# Changes at the interface between a nanobody and a PqqD family protein

The nanobody covers a surface formed by a β-strand edge and the neighbouring helices of a PqqD family protein from a Gammaproteobacteria bacterium. This surface mixes nonpolar side chains, acidic groups and exposed backbone. All structures and binding effects are computed predictions, not measurements.

Target sequence: MADYDLAMTVTRHIALSPKAICQEVHGEMVILDMESEQYFSLNEVGSKLWRLLESDSNLSLAIIGLLDQYEVEGNQLRRDVELLVAELISAGLVSESHVAN

Starting binder: QVQLQESGGGLVQAGGSLRLSCAASGGTGSPYAMGWFRQAPGKEREFVAASKRIFGLSYYADSVRGRFTISRDNAKNTVYLEMNSLKPEDTAVYYCAAAERYVYLTGFGGSVDFWGQGTQVTVSS

A model of the two together, with the target as the first chain:
Amino acid sequence: MADYDLAMTVTRHIALSPKAICQEVHGEMVILDMESEQYFSLNEVGSKLWRLLESDSNLSLAIIGLLDQYEVEGNQLRRDVELLVAELISAGLVSESHVAN
Amino acid sequence: QVQLQESGGGLVQAGGSLRLSCAASGGTGSPYAMGWFRQAPGKEREFVAASKRIFGLSYYADSVRGRFTISRDNAKNTVYLEMNSLKPEDTAVYYCAAAERYVYLTGFGGSVDFWGQGTQVTVSS
């Protein structure tokens, strides 16, 4: 009602592919996509993001989790996360959905 | 203009290891992606591995999975290829490649802006 357009927001959810097989080695992550047979890796920070999304697909919460753990500039981290998510979607490793608030 | 300088090639016996390096210079910034291709005699150049500036995101050809590791030092604009468990089939000229424009990692080969001159890797049986 009332301020419908202004009050409506969306929550972005990043779902990990169920066909992605992951293994952590020394804090870094190796990912095999069983559907495409493509092979990827992520460093420690990327591995942490993946684990946060695995626990809770809410992208905003995952970013907050990284900001709580790492001494990084928040706007740069958000830009870098957006780029990573786009890469992972393009590779078929994750998908994005939205939930209206 | 980005210039790419490879080093580290050579002759090695099967089962051995080599580490290739490629330094980028002369550009306006750090390339969005850097990686390696190789070309064996009489064959088309093929993708080996690539890495992005962010989160260490890397992608590998199936033929080198588990044997090669790409890493990147963004401060030095340098990419490395650690090659282990080498086979005679890995014999090729290895080319460093870079993309200055944003490209998705899995589409890197179609978007290479700059190539190195290549370094020979020879794996004897």
């Amino acid at each position: 009602m009332a301020d419908y357009d202004l009050a409506m927001t969306v929550t972005r959810h990043i779902a990990l592919s169920p066909k992605a097989i992951c293994q952590e080695v020394h804090g870094e992550m190796v990912i095999l996509d069983m559907e495409s047979e493509q092979y990827f890796s992520l460093n420690e920070v990327g591995s942490k993001l993946w684990r946060l999304l695995e626990s809770d697909s809410n992208l905003s919460l995952a970013i907050i989790g990284l900001l709580d753990q790492y001494e990084v500039e928040g706007n740069q981290l958000r830009r870098d996360v957006e780029l990573l998510v786009a890469e992972l979607i393009s590779a078929g490793l994750v998908s994005e959905s939205h939930v209206a608030n | 203009q980005v210039q790419l300088q490879e080093s580290g090639g050579g002759l090695v016996q099967a089962g051995g290891s080599l580490r290739l390096s490629c330094a980028a210079s002369g550009g306006t910034g750090s390339p969005y992606a850097m990686g390696w291709f190789r070309q064996a005699p009489g064959k088309e150049r093929e993708f080996v591995a690539a890495s992005k500036r962010i989160f260490g995101l890397s992608y590998y050809a199936d033929s080198v999975r588990g044997r090669f590791t790409i890493s990147r030092d963004n401060a030095k604009n340098t990419v490395y290829l650690e090659m282990n468990s080498l086979k005679p089939e890995d014999t090729a000229v290895y080319y460093c490649a870079a993309a200055e424009r944003y490209v998705y990692l899995t589409g890197f080969g179609g978007s290479v802006d700059f190539w190195g001159q290549g370094t020979q890797v020879t794996v004897s049986s």

Residues are numbered sequentially along each chain, without an antibody numbering scheme. Each mutant is built on and compared with the reference, the best design so far, which is initially the starting binder.

(1) After F55L/Y104R, the binder is predicted to show a large loss in affinity. In CDR2, Leu55 keeps the backbone hydrogen bond to target Asn43 and most helix contacts of Phe55, but trades target Leu77 for Leu49. In CDR3, Arg104 only grazes the helix on which Tyr104 rests. Binder Ile54 also loses target Leu83 and Leu84. A new salt bridge from binder Arg53 to target Asp80 apparently cannot offset the poorer packing.

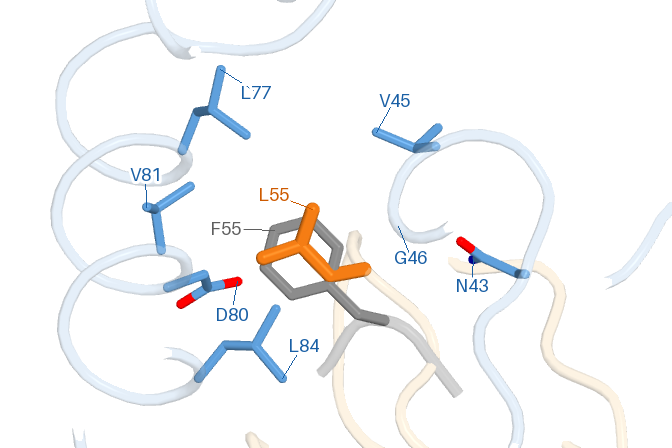
F55L, with the old side chain in gray, the new one in orange and target residues, including Asn43, Leu77 and Leu84, in blue. The close-ups each come from a single predicted structure, whose polar contacts are dashed; the description keeps to bonds found in a majority of the models.

(2) Predicted binding under Y104V is severely impaired. Binder Tyr104 lies against target Ala86, Glu87 and Ser90, whereas valine hardly reaches the last two. The short, branched side chain probably cannot cover this stretch of helix.

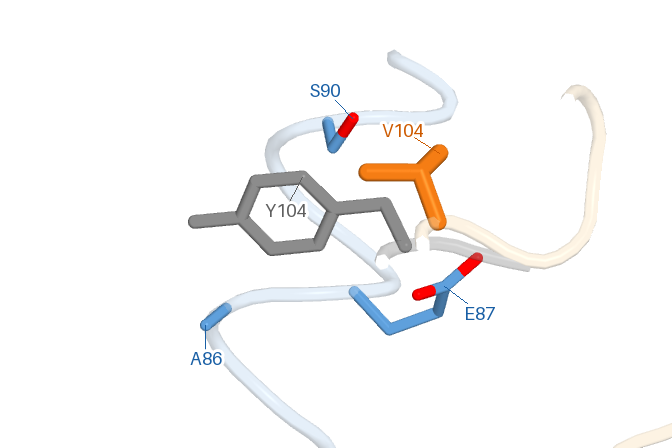
Y104V beside target Ala86, Glu87 and Ser90.

(3) The computed effect of I54R/L57I on binding is a large reduction. In the reference, binder Ile54 contacts target Asp80, Leu83 and Leu84, and binder Leu57 contacts target Leu42, Leu84 and Glu87. The mutant has no reliable modelled pose, so neither added charge nor altered branching can be singled out.

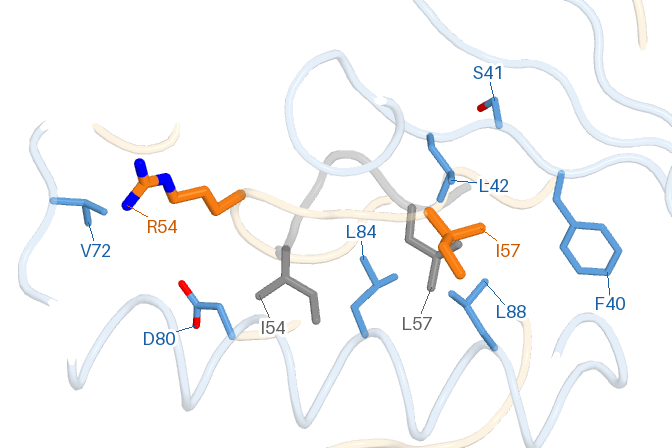
I54R/L57I with target residues including Leu42, Asp80 and Leu84.

(4) Y59N is likely to bind less well than the reference. In CDR2, Asn59 still touches target Phe40 but loses both the packing and the hydrogen bond that Tyr59 makes with target Gln38. A small polar side chain may cover this strand too poorly.

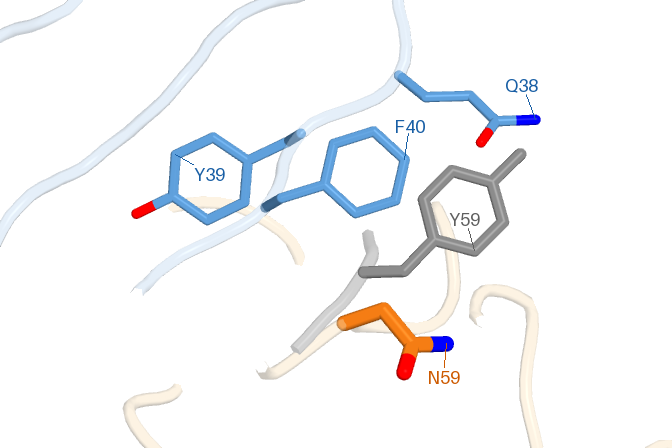
Y59N beside target Gln38, Tyr39 and Phe40.

(5) With K52L/G109R, the complex is expected to be more stable. In CDR2, Leu52 gives up the lysine's salt bridge to target Glu87 but still packs against it. Binder Tyr32 replaces Tyr102 as a hydrogen-bond partner of that glutamate, and binder Leu57 gains target Leu88. CDR3 position 109 makes no lasting contact before or after. Better nonpolar packing may contribute, although neither change is tested alone. This mutant becomes the reference.

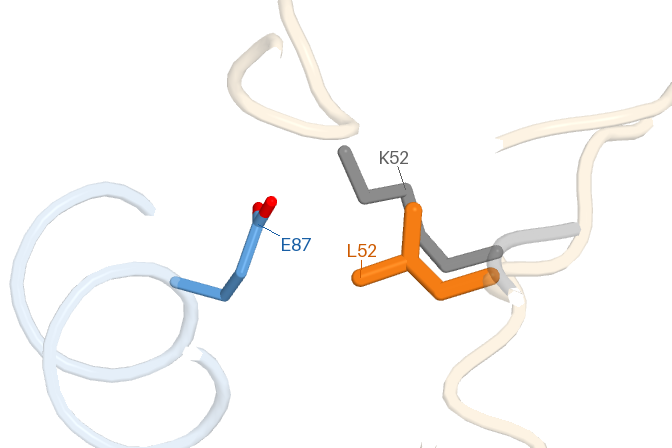
K52L beside target Glu87.

(6) For Y102E/G110S, the predicted outcome is a gain of affinity. Binder Glu102 rests against target Leu83 as the tyrosine does, and position 110 has no steady contact in either form. The contacts do not explain the gain. Both CDR3 changes enter the reference.

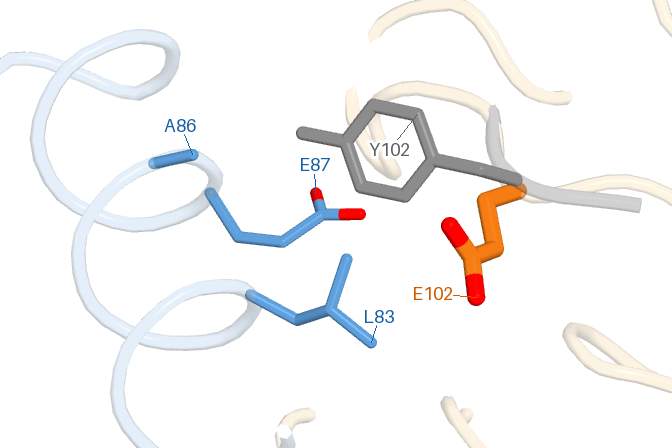
Y102E near target Leu83, Ala86 and Glu87.

(7) After V103R, the binder is expected to lose affinity. Binder Val103 only brushes target Glu87, and arginine finds no stable partner despite the nearby acid. Binder Thr106 loses target Phe40, suggesting an indirect effect on the CDR3 loop.

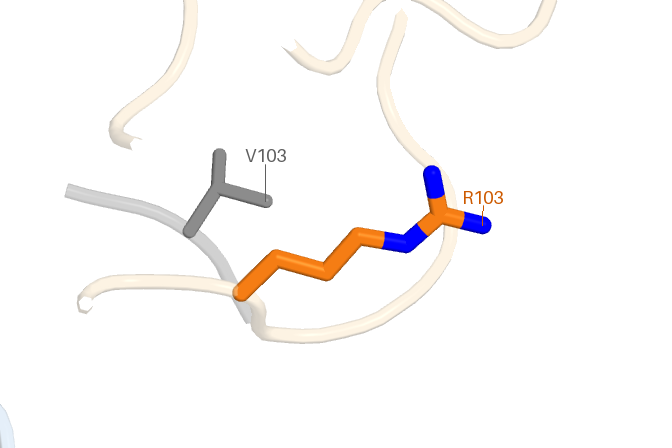
V103R, with no target residue close enough to be drawn.

(8) Modelled binding under I54H/F55Y is greatly impaired. Binder His54 keeps target Asp80 but loses Leu83 and Leu84, while binder Tyr55 loses target Leu77. Both changes bring polar groups to a largely nonpolar patch, which plausibly accounts for the loss.

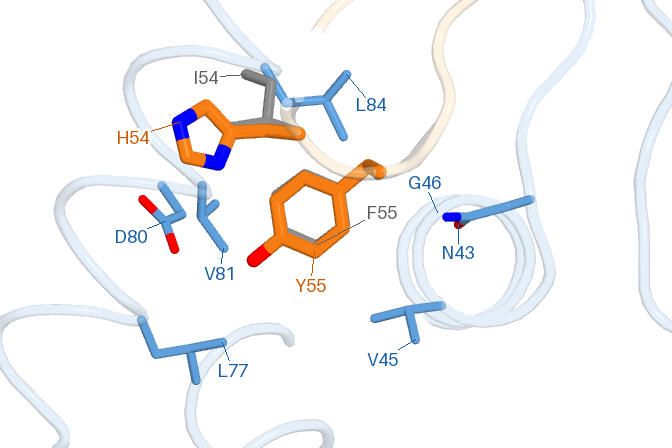
I54H/F55Y with target residues including Leu77, Asp80 and Leu84.

(9) The predicted effect of G56K/V103P is a steep reduction in binding. Binder Gly56 sits lightly against target Ser41, Leu42 and Asn43, and binder Val103 is peripheral. No dependable pose emerges for the mutant. Lysine could crowd the CDR2 turn, or proline could distort CDR3.

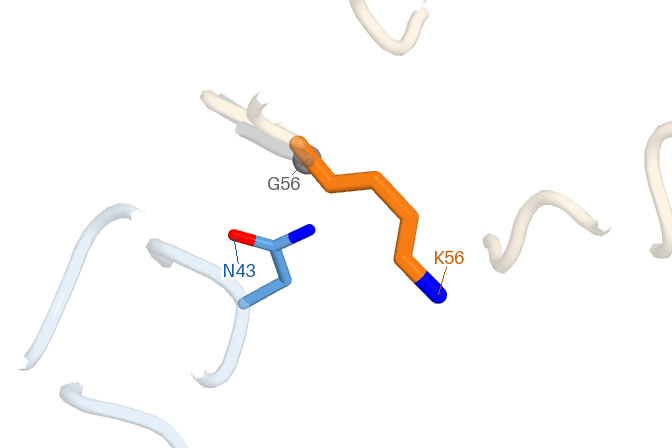
G56K beside target Asn43.

(10) S58T/Y104F is likely to bind far less well than the reference. Binder Thr58 keeps the backbone pairing with target Ser41 and adds hydrogen bonds to it, while binder Phe104 retains the tyrosine's packing partners. Elsewhere, binder Leu57 loses target Leu88, and binder Thr106 trades target Phe40 for a hydrogen bond to Ser90. These shifts may matter, but the local contacts do not explain so large a loss.

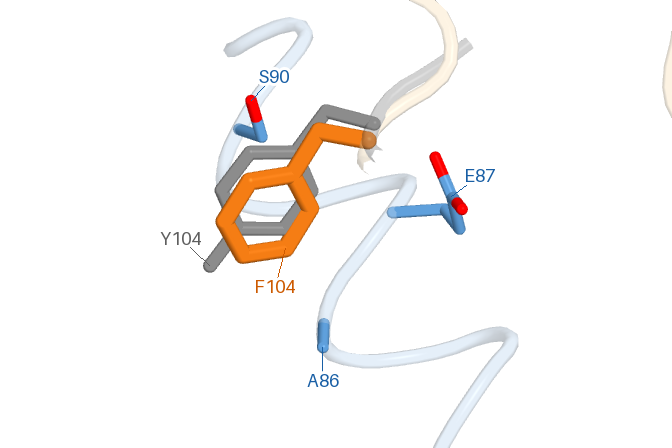
Y104F beside target Ala86, Glu87 and Ser90.

(11) With L52E/S58G, the modelled complex is much less stable. Binder Glu52 no longer packs against target Glu87, and binder Tyr32 loses its hydrogen bond there. Binder Ile54 also loses target Leu83 and Leu84, although Gly58 stays paired with target Ser41. Repulsion between the glutamates and a more flexible strand are both possible causes.

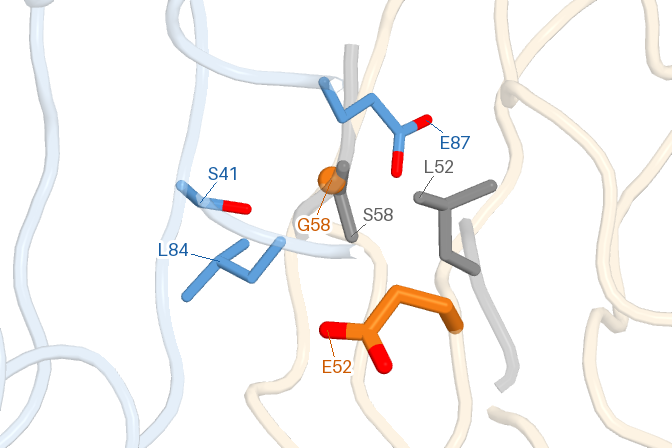
L52E/S58G with target Ser41, Leu84 and Glu87.

(12) For L52K/T106L, the prediction is essentially no change in affinity. Binder Lys52 restores the salt bridge to target Glu87, and binder Leu106 adds target Gln38 to the threonine's contacts with Phe40 and Ala91. However, binder Tyr32 loses its hydrogen bond, Ile54 and Leu57 each lose a target leucine, and binder Glu102 lies near the like charge of Glu87. These effects may cancel, and the reference is retained.

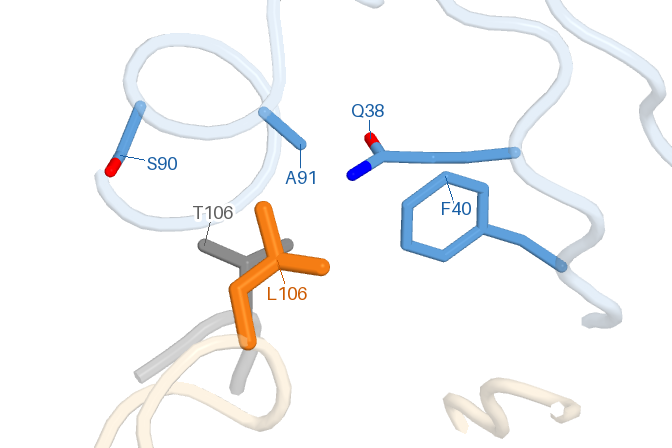
T106L with target Gln38, Phe40, Ser90 and Ala91.

(13) After L52F/G56H, the binder shows a large computed loss in affinity. Binder Phe52 makes only marginal contact with target Glu87, where leucine packs well. Binder His56 gains packing against target Asn43, but neighbouring Leu57 loses target Leu88. The added bulk may displace CDR2.

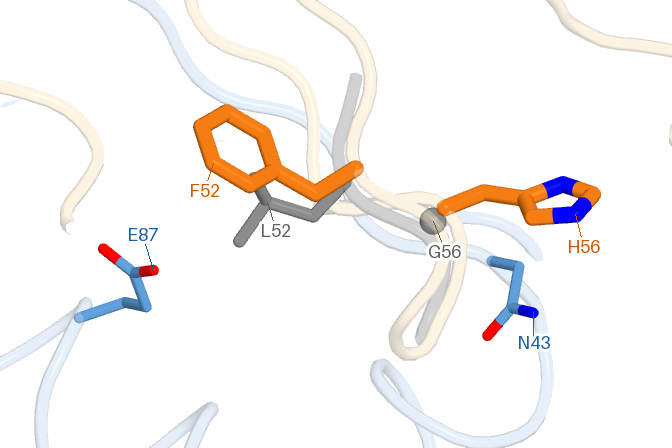
L52F/G56H with target Asn43 and Glu87.

(14) Predicted binding under F55I/V103T is severely impaired. Binder Phe55 normally lodges among target Val45, Gly46, Leu77, Asp80, Val81 and Leu84, whereas binder Val103 scarcely meets the target. The mutant's pose is uncertain. Losing the aromatic ring is a plausible cause, though the threonine may also contribute.

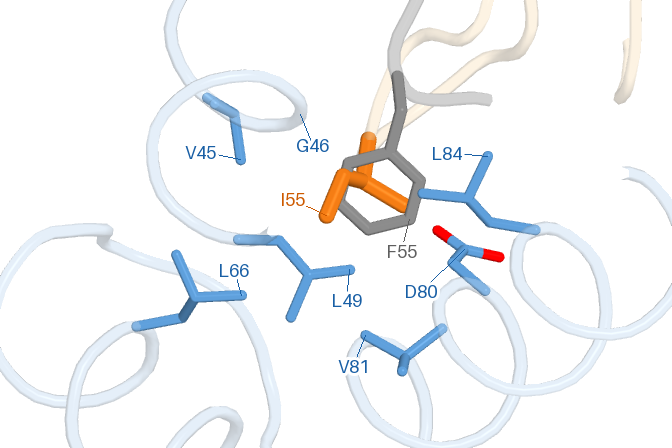
F55I with target residues including Val45, Val81 and Leu84.

(15) The expected effect of F55W/E102Y on binding is a large reduction. Binder Trp55 keeps the phenylalanine's contacts, reaches target Leu49 and Leu66, and hydrogen-bonds to the backbone of target Asp80. Yet binder Ile54 loses Asp80 and Leu84, so the larger ring may push its neighbour away. Binder Tyr102 still touches target Leu83, but reverses part of mutant 6 and could share responsibility.

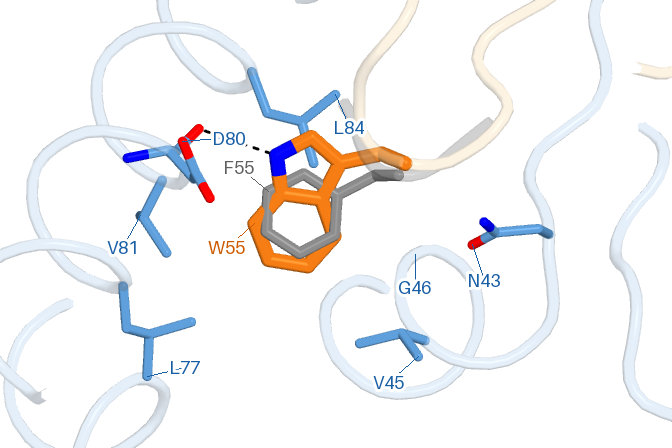
F55W with target residues including Leu77, Asp80 and Leu84.

(16) S58L is likely to bind far more weakly than the reference. The backbone hydrogen bond to target Ser41 survives, but binder Leu57 loses target Leu84 and Leu88, and binder Thr106 loses target Phe40. Leucine adds no contact of its own and seems to unsettle nearby packing.

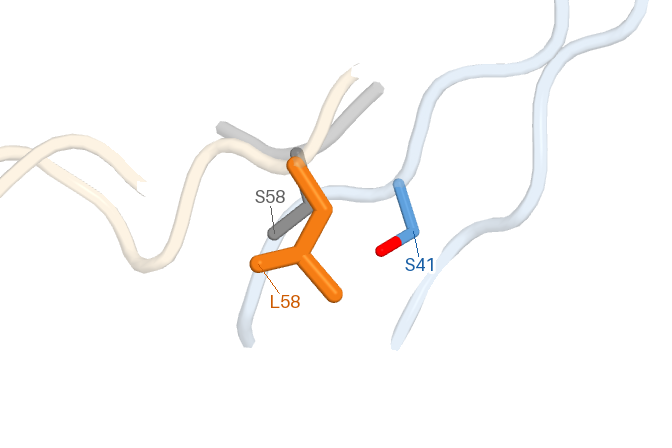
S58L beside target Ser41.

(17) With S58Y, the complex is predicted to be much less stable. Binder Tyr58 keeps the backbone bond and also packs against target Ser41, while binder Thr106 again trades target Phe40 for Ser90. The contacts explain little, but every replacement of Ser58 accompanies a large loss, suggesting that serine particularly suits this strand pairing.

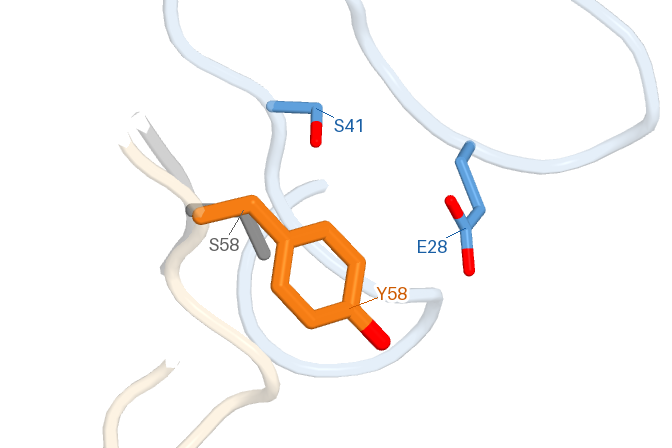
S58Y with target Glu28 and Ser41.

(18) For Y59L, the predicted outcome is a gain of affinity. Binder Leu59 gives up the hydrogen bond to target Gln38 but, unlike Asn59, packs against both Gln38 and Phe40. Nonpolar coverage therefore appears to matter more here than the hydrogen bond. The change is carried forward.

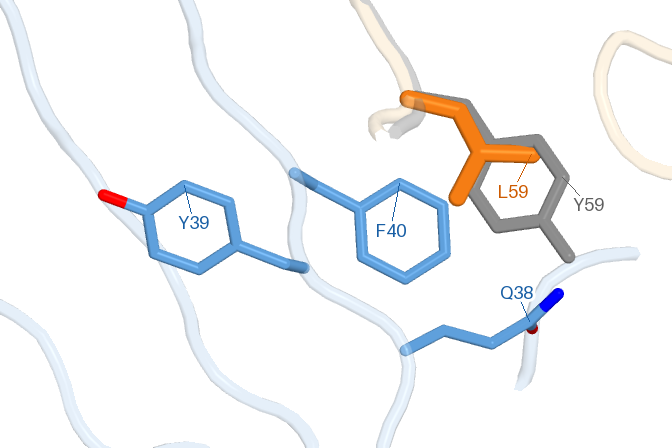
Y59L beside target Gln38, Tyr39 and Phe40.

Mutant 18 is the best design overall. It carries K52L/Y59L/Y102E/G109R/G110S, has a confidently modelled interface and is predicted to bind far better than the starting binder.

Final binder: QVQLQESGGGLVQAGGSLRLSCAASGGTGSPYAMGWFRQAPGKEREFVAASLRIFGLSLYADSVRGRFTISRDNAKNTVYLEMNSLKPEDTAVYYCAAAEREVYLTGFRSSVDFWGQGTQVTVSS

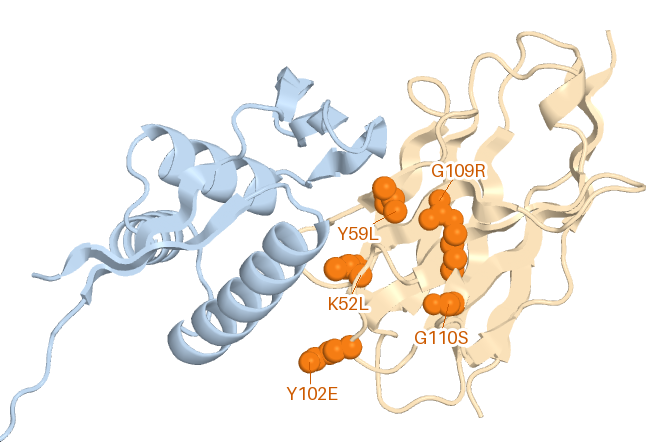
The final complex, with the target in pale blue, the binder in pale orange and side chains that differ from the start as orange spheres.

The predictions favor a binder whose CDR2 fills the nonpolar patch between the target's helices and pairs with its exposed strand. On the helices, they favor binder Phe55 between target Val45, Leu77, Val81 and Leu84, flanked by aliphatic Ile54 and Leu57, with glycine at 56. Along the strand, they favor backbone hydrogen bonds from binder Ser58 and Tyr60 to target Ser41 and Tyr39, with binder Leu59 covering target Gln38 and Phe40. Around target Glu87, the preferred arrangement has binder Leu52 packing, Tyr32 and the Leu105 backbone forming hydrogen bonds, and Tyr104 lying along the helix. A salt bridge there appears dispensable. Binder Glu102, Arg109 and Ser110 belong to favorable pairs of changes, but their individual roles are unresolved.

The clearest things to avoid are bulky side chains at binder position 58, a small one at 104, a short polar one at 59 and arginine at 103. Replacing Ile54, Phe55 or Gly56 is also disfavored, although that evidence comes only from paired changes. Added hydrogen bonds and salt bridges bring no predicted benefit in mutants that lose the surrounding nonpolar packing.